The target is a putative low molecular weight phosphotyrosine protein phosphatase from Parabasalia.

Target sequence: MSTSPPRVLFVCLGNIIRSPLCEGYLRHKFVNKVIVDSAACTHDDLGQHPDKYSCKIAREQGFDISSHISKLIKKTDFYDFDIIVSLEKYVQRSLERKKPNDAKCKIVEFAPGVDIINPWCGGLEEFRDMNTQIQKYFPAFIENNLPQLLQ

Starting minibinder sequence: HRAARRLVREFRRDAEERARVFGVLKVLVRRARRRLRAIGGISRADRQAASKAIDRIILEFDERLEALQ

Predicted complex (target, then binder):
């Protein structure tokens, strides 16, 4: 492990379903080896705890995200994090446009070429499909972007 | 110069009007998002496709509103 943990920010549209789940999973899997947070790129769902189904899925996997409060990505985040991770292509493009020219962080897709399902309009089945997708791409994401965590 | 100052004021007023319009459109899109959640009689695939399109529109409106500020 290097002298400091990598600083990782997961970003989805509303920060109540997908990105808090990714944040919780990475923190759980690499306790004390990563500094991780999550944020939204829109204003729609700010100031809320994660959706009950995301909280349920997290608990089933052994971690708790229920205390998270959704928040908008800030300009300072581009300086405070080493890597900012988009869960959809359209979010990736938005983050690339927002990134200040002097910020050194990397903006990367969680699953290149694949959008993580937003199950907001669906039920528990759609949330489980979303989580299956997250779990499918997480190993490659870590290997490609955070290989130091595999040491 | 007076002409330049007048153009800046007119441009700023126009930007404020566009921001109000985008704000109203965003409210309508959010209502559509809630209605999509409740609509019966459509497939899971169609609901997801419509949901994805709405998500993109919401993000685009937020970006345009930020650019006007």
């Amino acid at each position: 492990m290097s002298t400091s943990p990598p600083r990782v920010l997961f970003v989805c549209l509303g920060n109540i379903i997908r990105s808090p789940l990714c944040e919780g999973y990475l923190r759980h899997k690499f306790v004390n080896k990563v500094i991780v947070d999550s944020a939204a790129c829109t204003h729609d769902d700010l100031g809320q705890h994660p959706d009950k189904y995301s909280c349920k899925i997290a608990r089933e996997q052994g971690f708790d995200i229920s205390s998270h409060i959704s928040k908008l990505i800030k300009k300072t985040d581009f300086y405070d994090f080493d890597i900012i991770v988009s869960l959809e292509k359209y979010v990736q493009r938005s983050l690339e446009r927002k990134k200040p020219n002097d910020a050194k962080c990397k903006i990367v897709e969680f699953a290149p070429g694949v959008d993580i399902i937003n199950p907001w309009c669906g039920g528990l089945e759609e949330f489980r499909d979303m989580n299956t997708q997250i779990q499918k791409y997480f190993p490659a994401f870590i290997e490609n972007n955070l290989p130091q965590l595999l040491q | 110069h007076r002409a330049a100052r007048r153009l800046v004021r007119e441009f700023r007023r126009d930007a404020e009007e566009r921001a109000r319009v985008f704000g109203v459109l965003k409210v309508l899109v959010r209502r559509a998002r809630r209605r999509l959640r409740a609509i019966g009689g459509i497939s899971r695939a169609d609901r997801q496709a419509a949901s994805k399109a709405i998500d993109r529109i919401i993000l685009e409106f937020d970006e345009r509103l930020e650019a006007l500020q």

Every structure and binding effect described here is a computed prediction, not a measurement.

## Step 1: I39V

The binder's Ile39 sits in a loop and makes no lasting contact with the target. Would the binder bind better or worse after I39V?

Prediction: Neither, it should be similar. Valine also stays clear of the target, which probably explains why the shorter side chain matters so little. The starting design is kept.

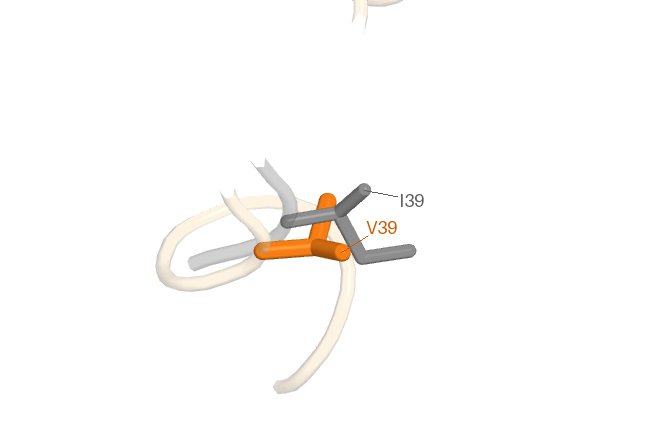
I39V is shown with the old side chain in gray and the new one in orange; target residues, blue in these close-ups, are too distant to appear here. Throughout, dashed lines are the polar contacts of just the one model drawn; some don't hold up in repeat predictions, and the text doesn't count them.

## Step 2: R56E

Arg56, in the binder's third helix, rests against the target's Tyr90. If the starting design acquires R56E, which direction would binding move?

Prediction: Upward, most likely. Glu56 still lies against Tyr90, and the binder's Lys52 gains a salt bridge to the target's Glu88, although binder residues Leu59 and Glu63 no longer pack against the target's Ser94. Reversing a charge one helical turn from Lys52 may help position that lysine. R56E is carried forward.

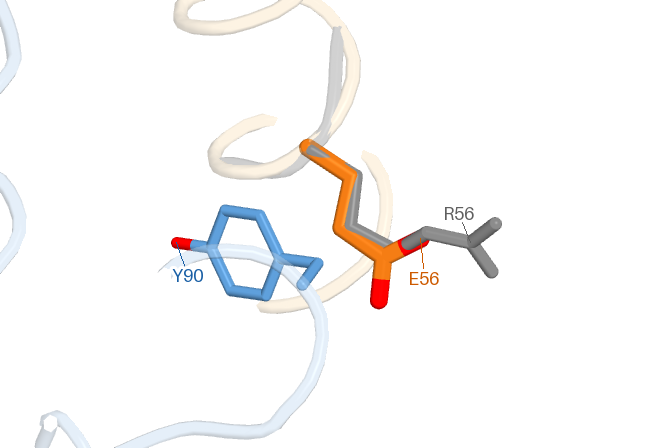
R56E is shown beside the target's Tyr90.

## Step 3: R37L+E63Q

The binder's Arg37, in the second helix, touches the target's Trp120 and Cys121 and hydrogen-bonds to the Trp120 backbone. Glu63, in the third, hydrogen-bonds to the target's Ser94 and forms a salt bridge with its Arg97. Would R37L+E63Q leave the binder binding any differently from the best design so far?

Prediction: Yes, far more weakly, with no reliable bound arrangement. Leucine's side chain cannot donate a hydrogen bond, and glutamine lacks the charge for a salt bridge. Either loss could be responsible, and both edits are dropped.

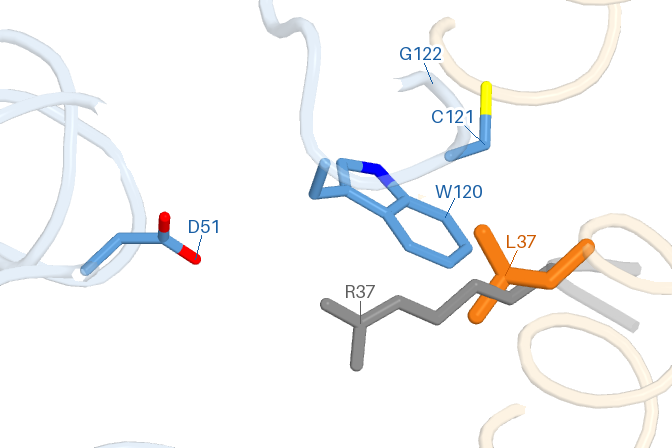
R37L is shown with the target's Asp51, Trp120, Cys121 and Gly122.

## Step 4: R33M

Arg33, in the binder's second helix, forms a salt bridge with the target's Asp45 and leans on its Trp120. How does the R33M variant fare compared with the best design so far?

Prediction: It fares far worse, and its position on the target becomes uncertain. Methionine is long and flexible but uncharged, which suggests that nonpolar contact alone is a poor substitute for arginine beside this acidic loop. Arg33 stays.

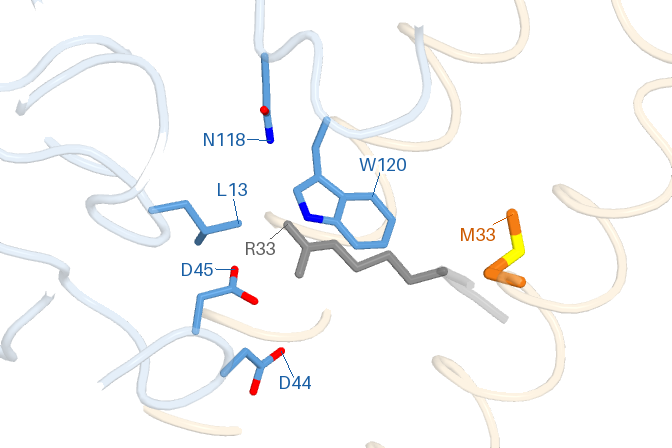
R33M is overlaid on the earlier design's pose, with the target's Leu13, Asp44, Asp45, Asn118 and Trp120.

## Step 5: R33Y+R47V

The binder's Arg33 engages the target's Asp45 and Trp120, while Arg47, in the third helix, touches the target's Cys121. Briefly, what does R33Y+R47V do to binding?

Prediction: It impairs it. The binder shifts, placing Tyr33 against the target's Cys121 and Val47 against its Cys121, Gly122 and Glu126. The binder's Lys26 takes up contacts with Asp45 and Trp120, but its Arg30 leaves the target's Asp44 and its Leu36 leaves Cys121. Losing the charge at position 33 is a plausible cause, though the valine may contribute. Neither edit is kept.

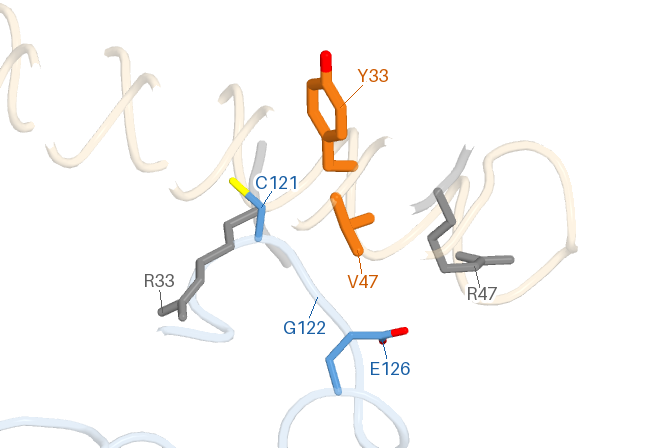
R33Y+R47V is shown with the target's Cys121, Gly122 and Glu126, the old binder overlaid on the new pose.

## Step 6: K52Y

Lys52, in the binder's third helix, forms salt bridges with the target's Glu88 and Asp115. Would the binder bind better or worse after K52Y?

Prediction: Much worse, apparently, and no dependable pose emerges. A neutral aromatic ring probably cannot replace a flexible, positively charged side chain between these carboxylates. Lys52 stays.

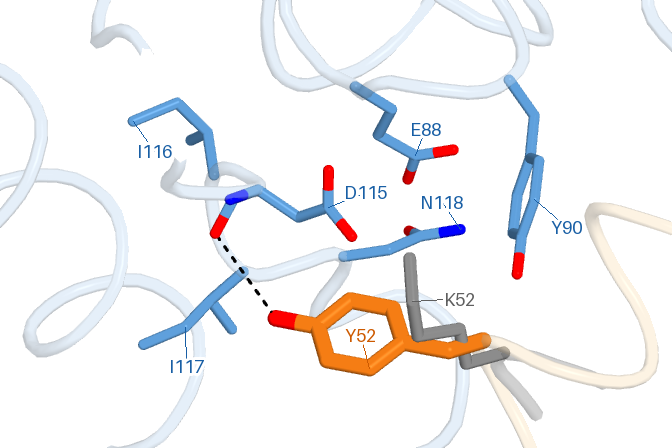
K52Y is shown with the target's Glu88, Tyr90, Asp115, Ile116, Ile117 and Asn118.

## Step 7: R18E+V21N

The binder's Arg18 lies in the first helix and Val21 in the following loop, and neither consistently touches the target. If the best design so far acquires R18E+V21N, which direction would binding move?

Prediction: Upward, most likely, and by a large margin. The new residues also lack steady contacts, but the interface changes elsewhere. The binder's Phe22 meets the target's His43, and binder residues Leu36 and Ser51 settle against the target's Trp120. Meanwhile, the binder's Lys26 and Arg30 lose their salt bridges to the target's Asp44.

Direct contacts do not explain the gain. The edits may alter the loop and the seating of the helices, but neither can be credited alone. Both are carried forward alongside R56E.

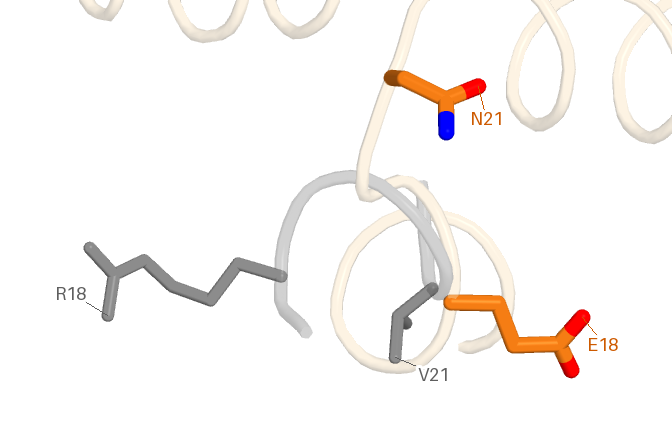
R18E+V21N is shown with the old binder overlaid on the new pose and no target residue near enough to draw.

## Step 8: L36I+D55F

Leu36, in the binder's second helix, lies against the target's Trp120 and Cys121. Asp55, in the third, touches the target's Leu13 and hydrogen-bonds to its Asn118 and Trp120. Would L36I+D55F leave the binder binding any differently?

Prediction: Yes, much more weakly. Ile36 keeps only Cys121, and Phe55 touches the aspartate's former partners without hydrogen-bonding to them. Nearby contacts rearrange, and the binder's Arg33 loses its salt bridge to the target's Asp45. A bulky ring may suit this polar site poorly, though isoleucine's different branching could also matter. Both edits are discarded.

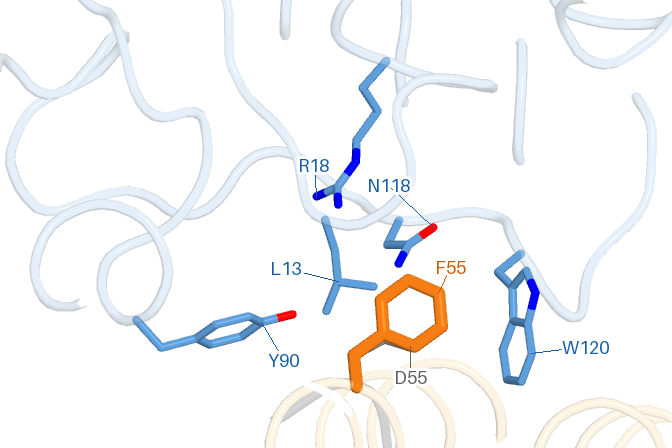
D55F is shown with the target's Leu13, Arg18, Tyr90, Asn118 and Trp120.

## Step 9: D62L

Asp62, in the binder's third helix, touches the target's Thr42 and His43, hydrogen-bonding to the histidine's backbone and side chain. How does the D62L variant fare compared with the best design so far?

Prediction: It fares far worse. Leu62 contacts the target's Thr42 and Tyr90, while the binder's Ile58 loses Thr42, its Leu59 loses the target's Cys41, and its Lys52 loses the target's Glu88. These scattered losses suggest that a bulkier, nonpolar side chain here disturbs how the helix sits. The edit is dropped.

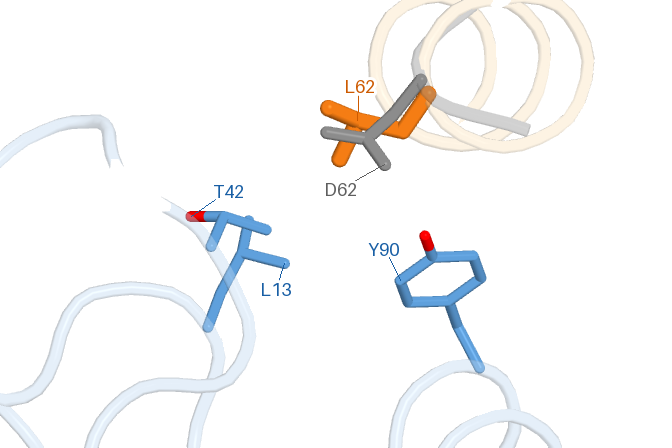
D62L is shown with the target's Leu13, Thr42 and Tyr90, the old binder overlaid on the new pose.

## Step 10: E56S+I58Y

In the binder's third helix, Glu56 rests on the target's Tyr90 and Ile58 on the target's Thr42. Briefly, what does E56S+I58Y do to binding?

Prediction: It impairs it greatly. Ser56 retains Tyr90, and Tyr58 keeps Thr42 while reaching the target's Asp44 and hydrogen-bonding to its backbone. However, binder residues Arg33 and Lys52 lose their respective salt bridges to the target's Asp45 and Glu88. The larger ring or the missing glutamate may unsettle these pairings, outweighing the new contacts. Neither edit is kept.

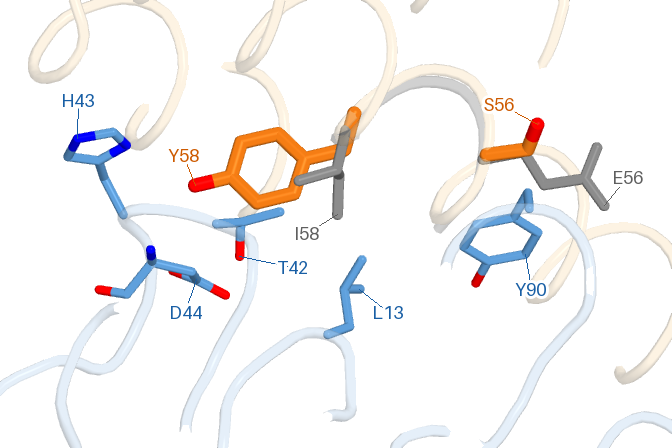
E56S+I58Y is shown with the target's Leu13, Thr42, His43, Asp44 and Tyr90.

## Step 11: L36P+L59V

The binder's Leu36 touches the target's Trp120 and Cys121. Leu59, in the third helix, nestles among the target's Cys41, Thr42, Tyr90 and Val91. Would the binder bind better or worse after L36P+L59V?

Prediction: Far worse, apparently, with no trustworthy placement on the target. Proline may disrupt the second helix, and valine may be too short to fill the space around position 59. Their effects cannot be separated, and both leucines stay.

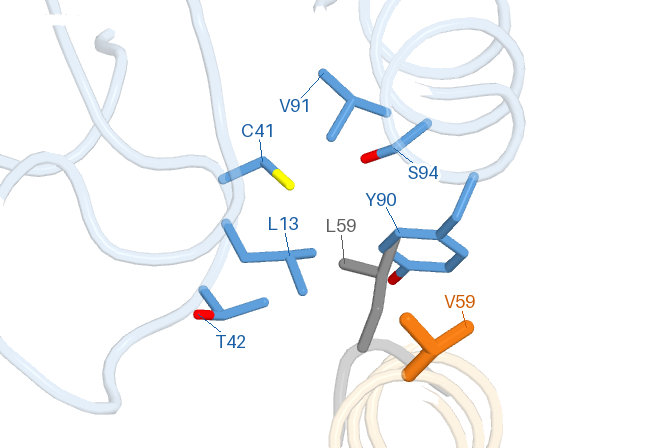
L59V is shown with the target's Leu13, Cys41, Thr42, Tyr90, Val91 and Ser94.

## Step 12: K52W+E63S

The binder's Lys52 pairs with the target's Glu88 and Asp115. Farther along the same helix, Glu63 bonds with the target's Ser94 and Arg97. If the best design so far acquires K52W+E63S, which direction would binding move?

Prediction: Sharply downward, most likely. Trp52 lies against the target's Asp115 and Ile117, while Ser63 only grazes Ser94. Both positions lose their salt bridges, and the added aromatic contact seems unable to compensate. This agrees with K52Y, although the serine may share responsibility. Both edits are dropped.

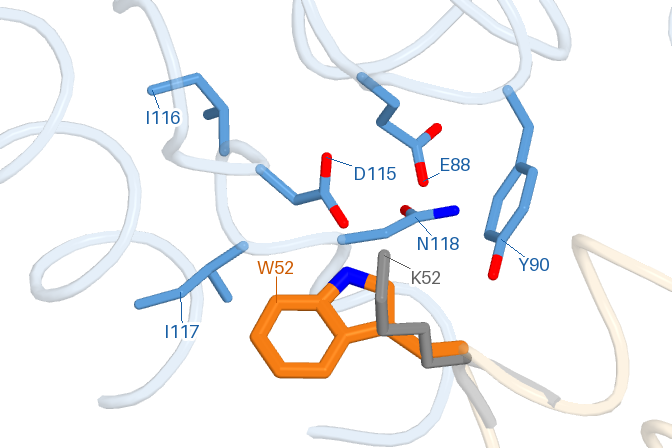
K52W is shown with the target's Glu88, Tyr90, Asp115, Ile116, Ile117 and Asn118.

## Step 13: R37K

Arg37, in the binder's second helix, lies against the target's Trp120 and hydrogen-bonds to its backbone. Would R37K leave the binder binding any differently?

Prediction: No, essentially no differently. Lys37 touches the target's Trp120 and Cys121 without that hydrogen bond, and the binder's Arg44 stops packing against the target's Glu125. A long, positive side chain appears sufficient at position 37, with the backbone bond dispensable. The edit is not carried forward.

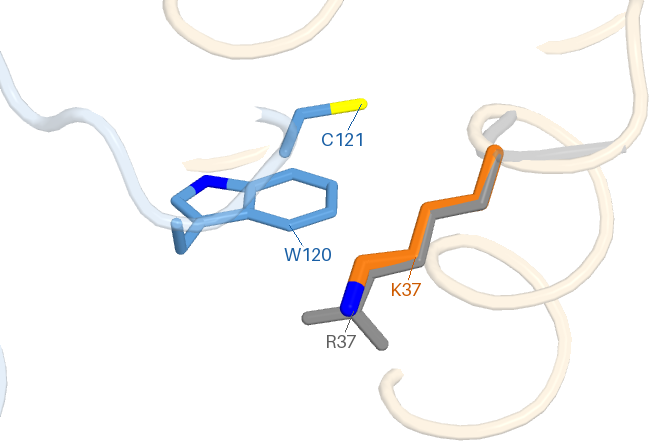
R37K is shown with the target's Trp120 and Cys121.

## Step 14: R47K

Arg47, in the binder's third helix, touches the target's Cys121. How does the R47K variant fare compared with the best design so far?

Prediction: It fares about equally. Lysine preserves both the charge and the Cys121 contact, so arginine's particular head group probably adds little here. Arg47 is retained.

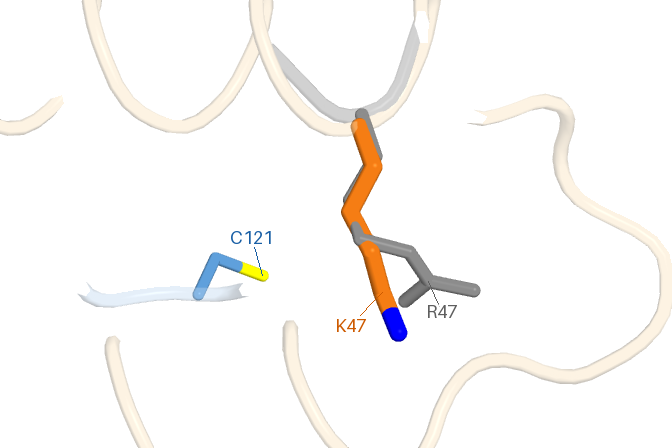
R47K is shown beside the target's Cys121.

## Step 15: D55N+E66K

The binder's Asp55 touches the target's Leu13 and hydrogen-bonds to its Asn118 and Trp120. Glu66, near the end of the same helix, forms a salt bridge with the target's Lys98. Briefly, what does D55N+E66K do to binding?

Prediction: It impairs it severely. Asn55 keeps Leu13 but loses the hydrogen bonds, and Lys66 has no lasting target contact. An amide is a weaker hydrogen-bond acceptor than a carboxylate, and the new lysine may be repelled by Lys98. Either could account for the decline, and neither edit is kept.

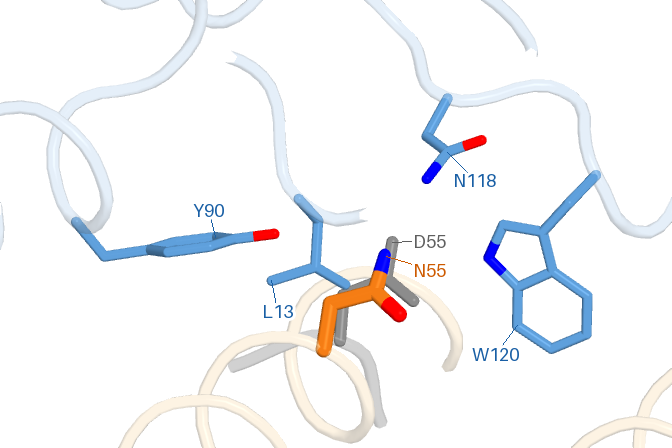
D55N is shown with the target's Leu13, Tyr90, Asn118 and Trp120.

## Step 16: K26R

Lys26, in the binder's second helix, only brushes the target's Asp44. Would the binder bind better or worse after K26R?

Prediction: Neither, it should be similar. Arg26 rests against Asp44 and hydrogen-bonds to its backbone. The added contact brings no evident benefit, perhaps because holding a flexible side chain in place has its own cost. Lys26 stays.

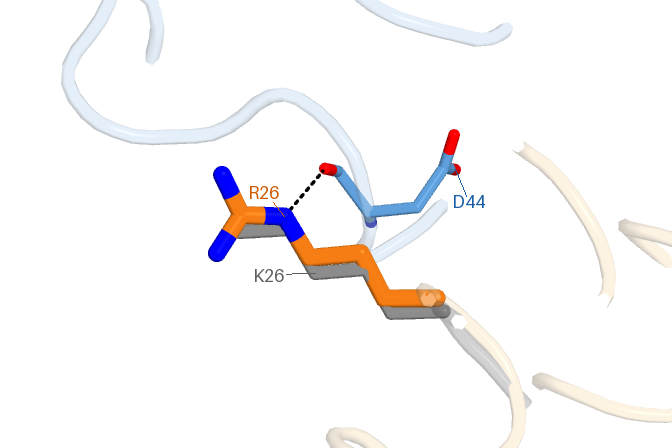
K26R is shown beside the target's Asp44.

## Step 17: D62S

The binder's Asp62 lies against the target's Thr42 and His43 and hydrogen-bonds to the latter. If the best design so far acquires D62S, which direction would binding move?

Prediction: Probably nowhere; it stays flat. Ser62 makes only glancing contact with the target's Cys41, Thr42 and His43. The aspartate's hydrogen bonds therefore seem dispensable, and the decline with D62L more likely reflects leucine's bulk or nonpolar character. Asp62 is retained.

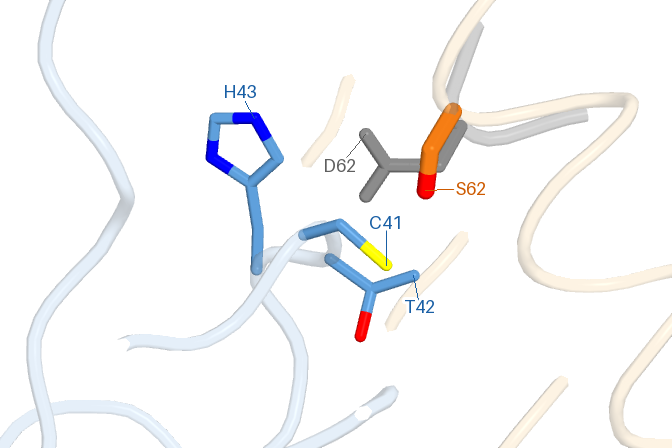
D62S is shown with the target's Cys41, Thr42 and His43.

## What does this target want from a binder?

The best design overall carries R18E+V21N+R56E and is predicted to bind far better than the starting design.

Final sequence: HRAARRLVREFRRDAEEEARNFGVLKVLVRRARRRLRAIGGISRADRQAASKAIDEIILEFDERLEALQ

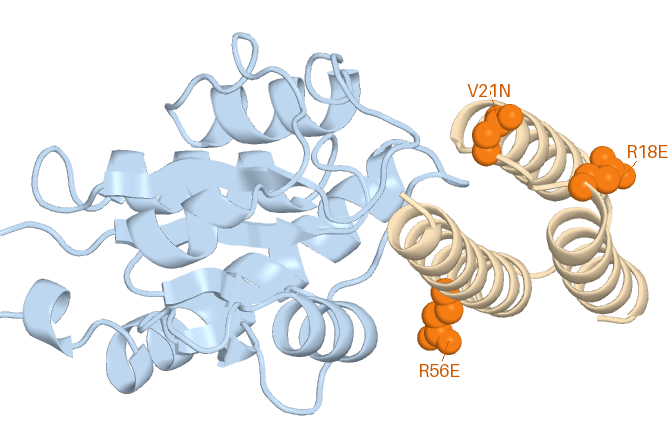
The whole final complex is shown with the target in pale blue, the binder in pale orange and the side chains that differ from the start as orange spheres.

The predictions favor a binder whose second and third helices bring positive charges to the target's acidic loops. The clearest cases are the binder's Arg33, facing the target's Asp45 and Trp120, and its Lys52, facing the target's Glu88 and Asp115. Arginine and lysine serve about equally at binder positions 37 and 47, beside the target's Trp120 and Cys121. The binder's Arg44 pairs with the target's Glu125, Glu126 and Asp129, though no step tests it.

The predictions also favor leucine at binder positions 36 and 59 for packing, aspartate at 55 for hydrogen bonds, and glutamate at 63 and 66 opposite the target's Arg97 and Lys98. These preferences, like that for isoleucine at 58, are less certain because they rest on paired edits. Binder position 56 does better with glutamate than arginine, and 62 suits a small polar residue. Away from the interface, the binder's Glu18 and Asn21 are favored as a pair.

The changes to avoid, by these predictions, are trading salt bridges for nonpolar or aromatic contact, adding bulk at binder position 62 and possibly at 55 or 58, and probably placing proline within the second helix.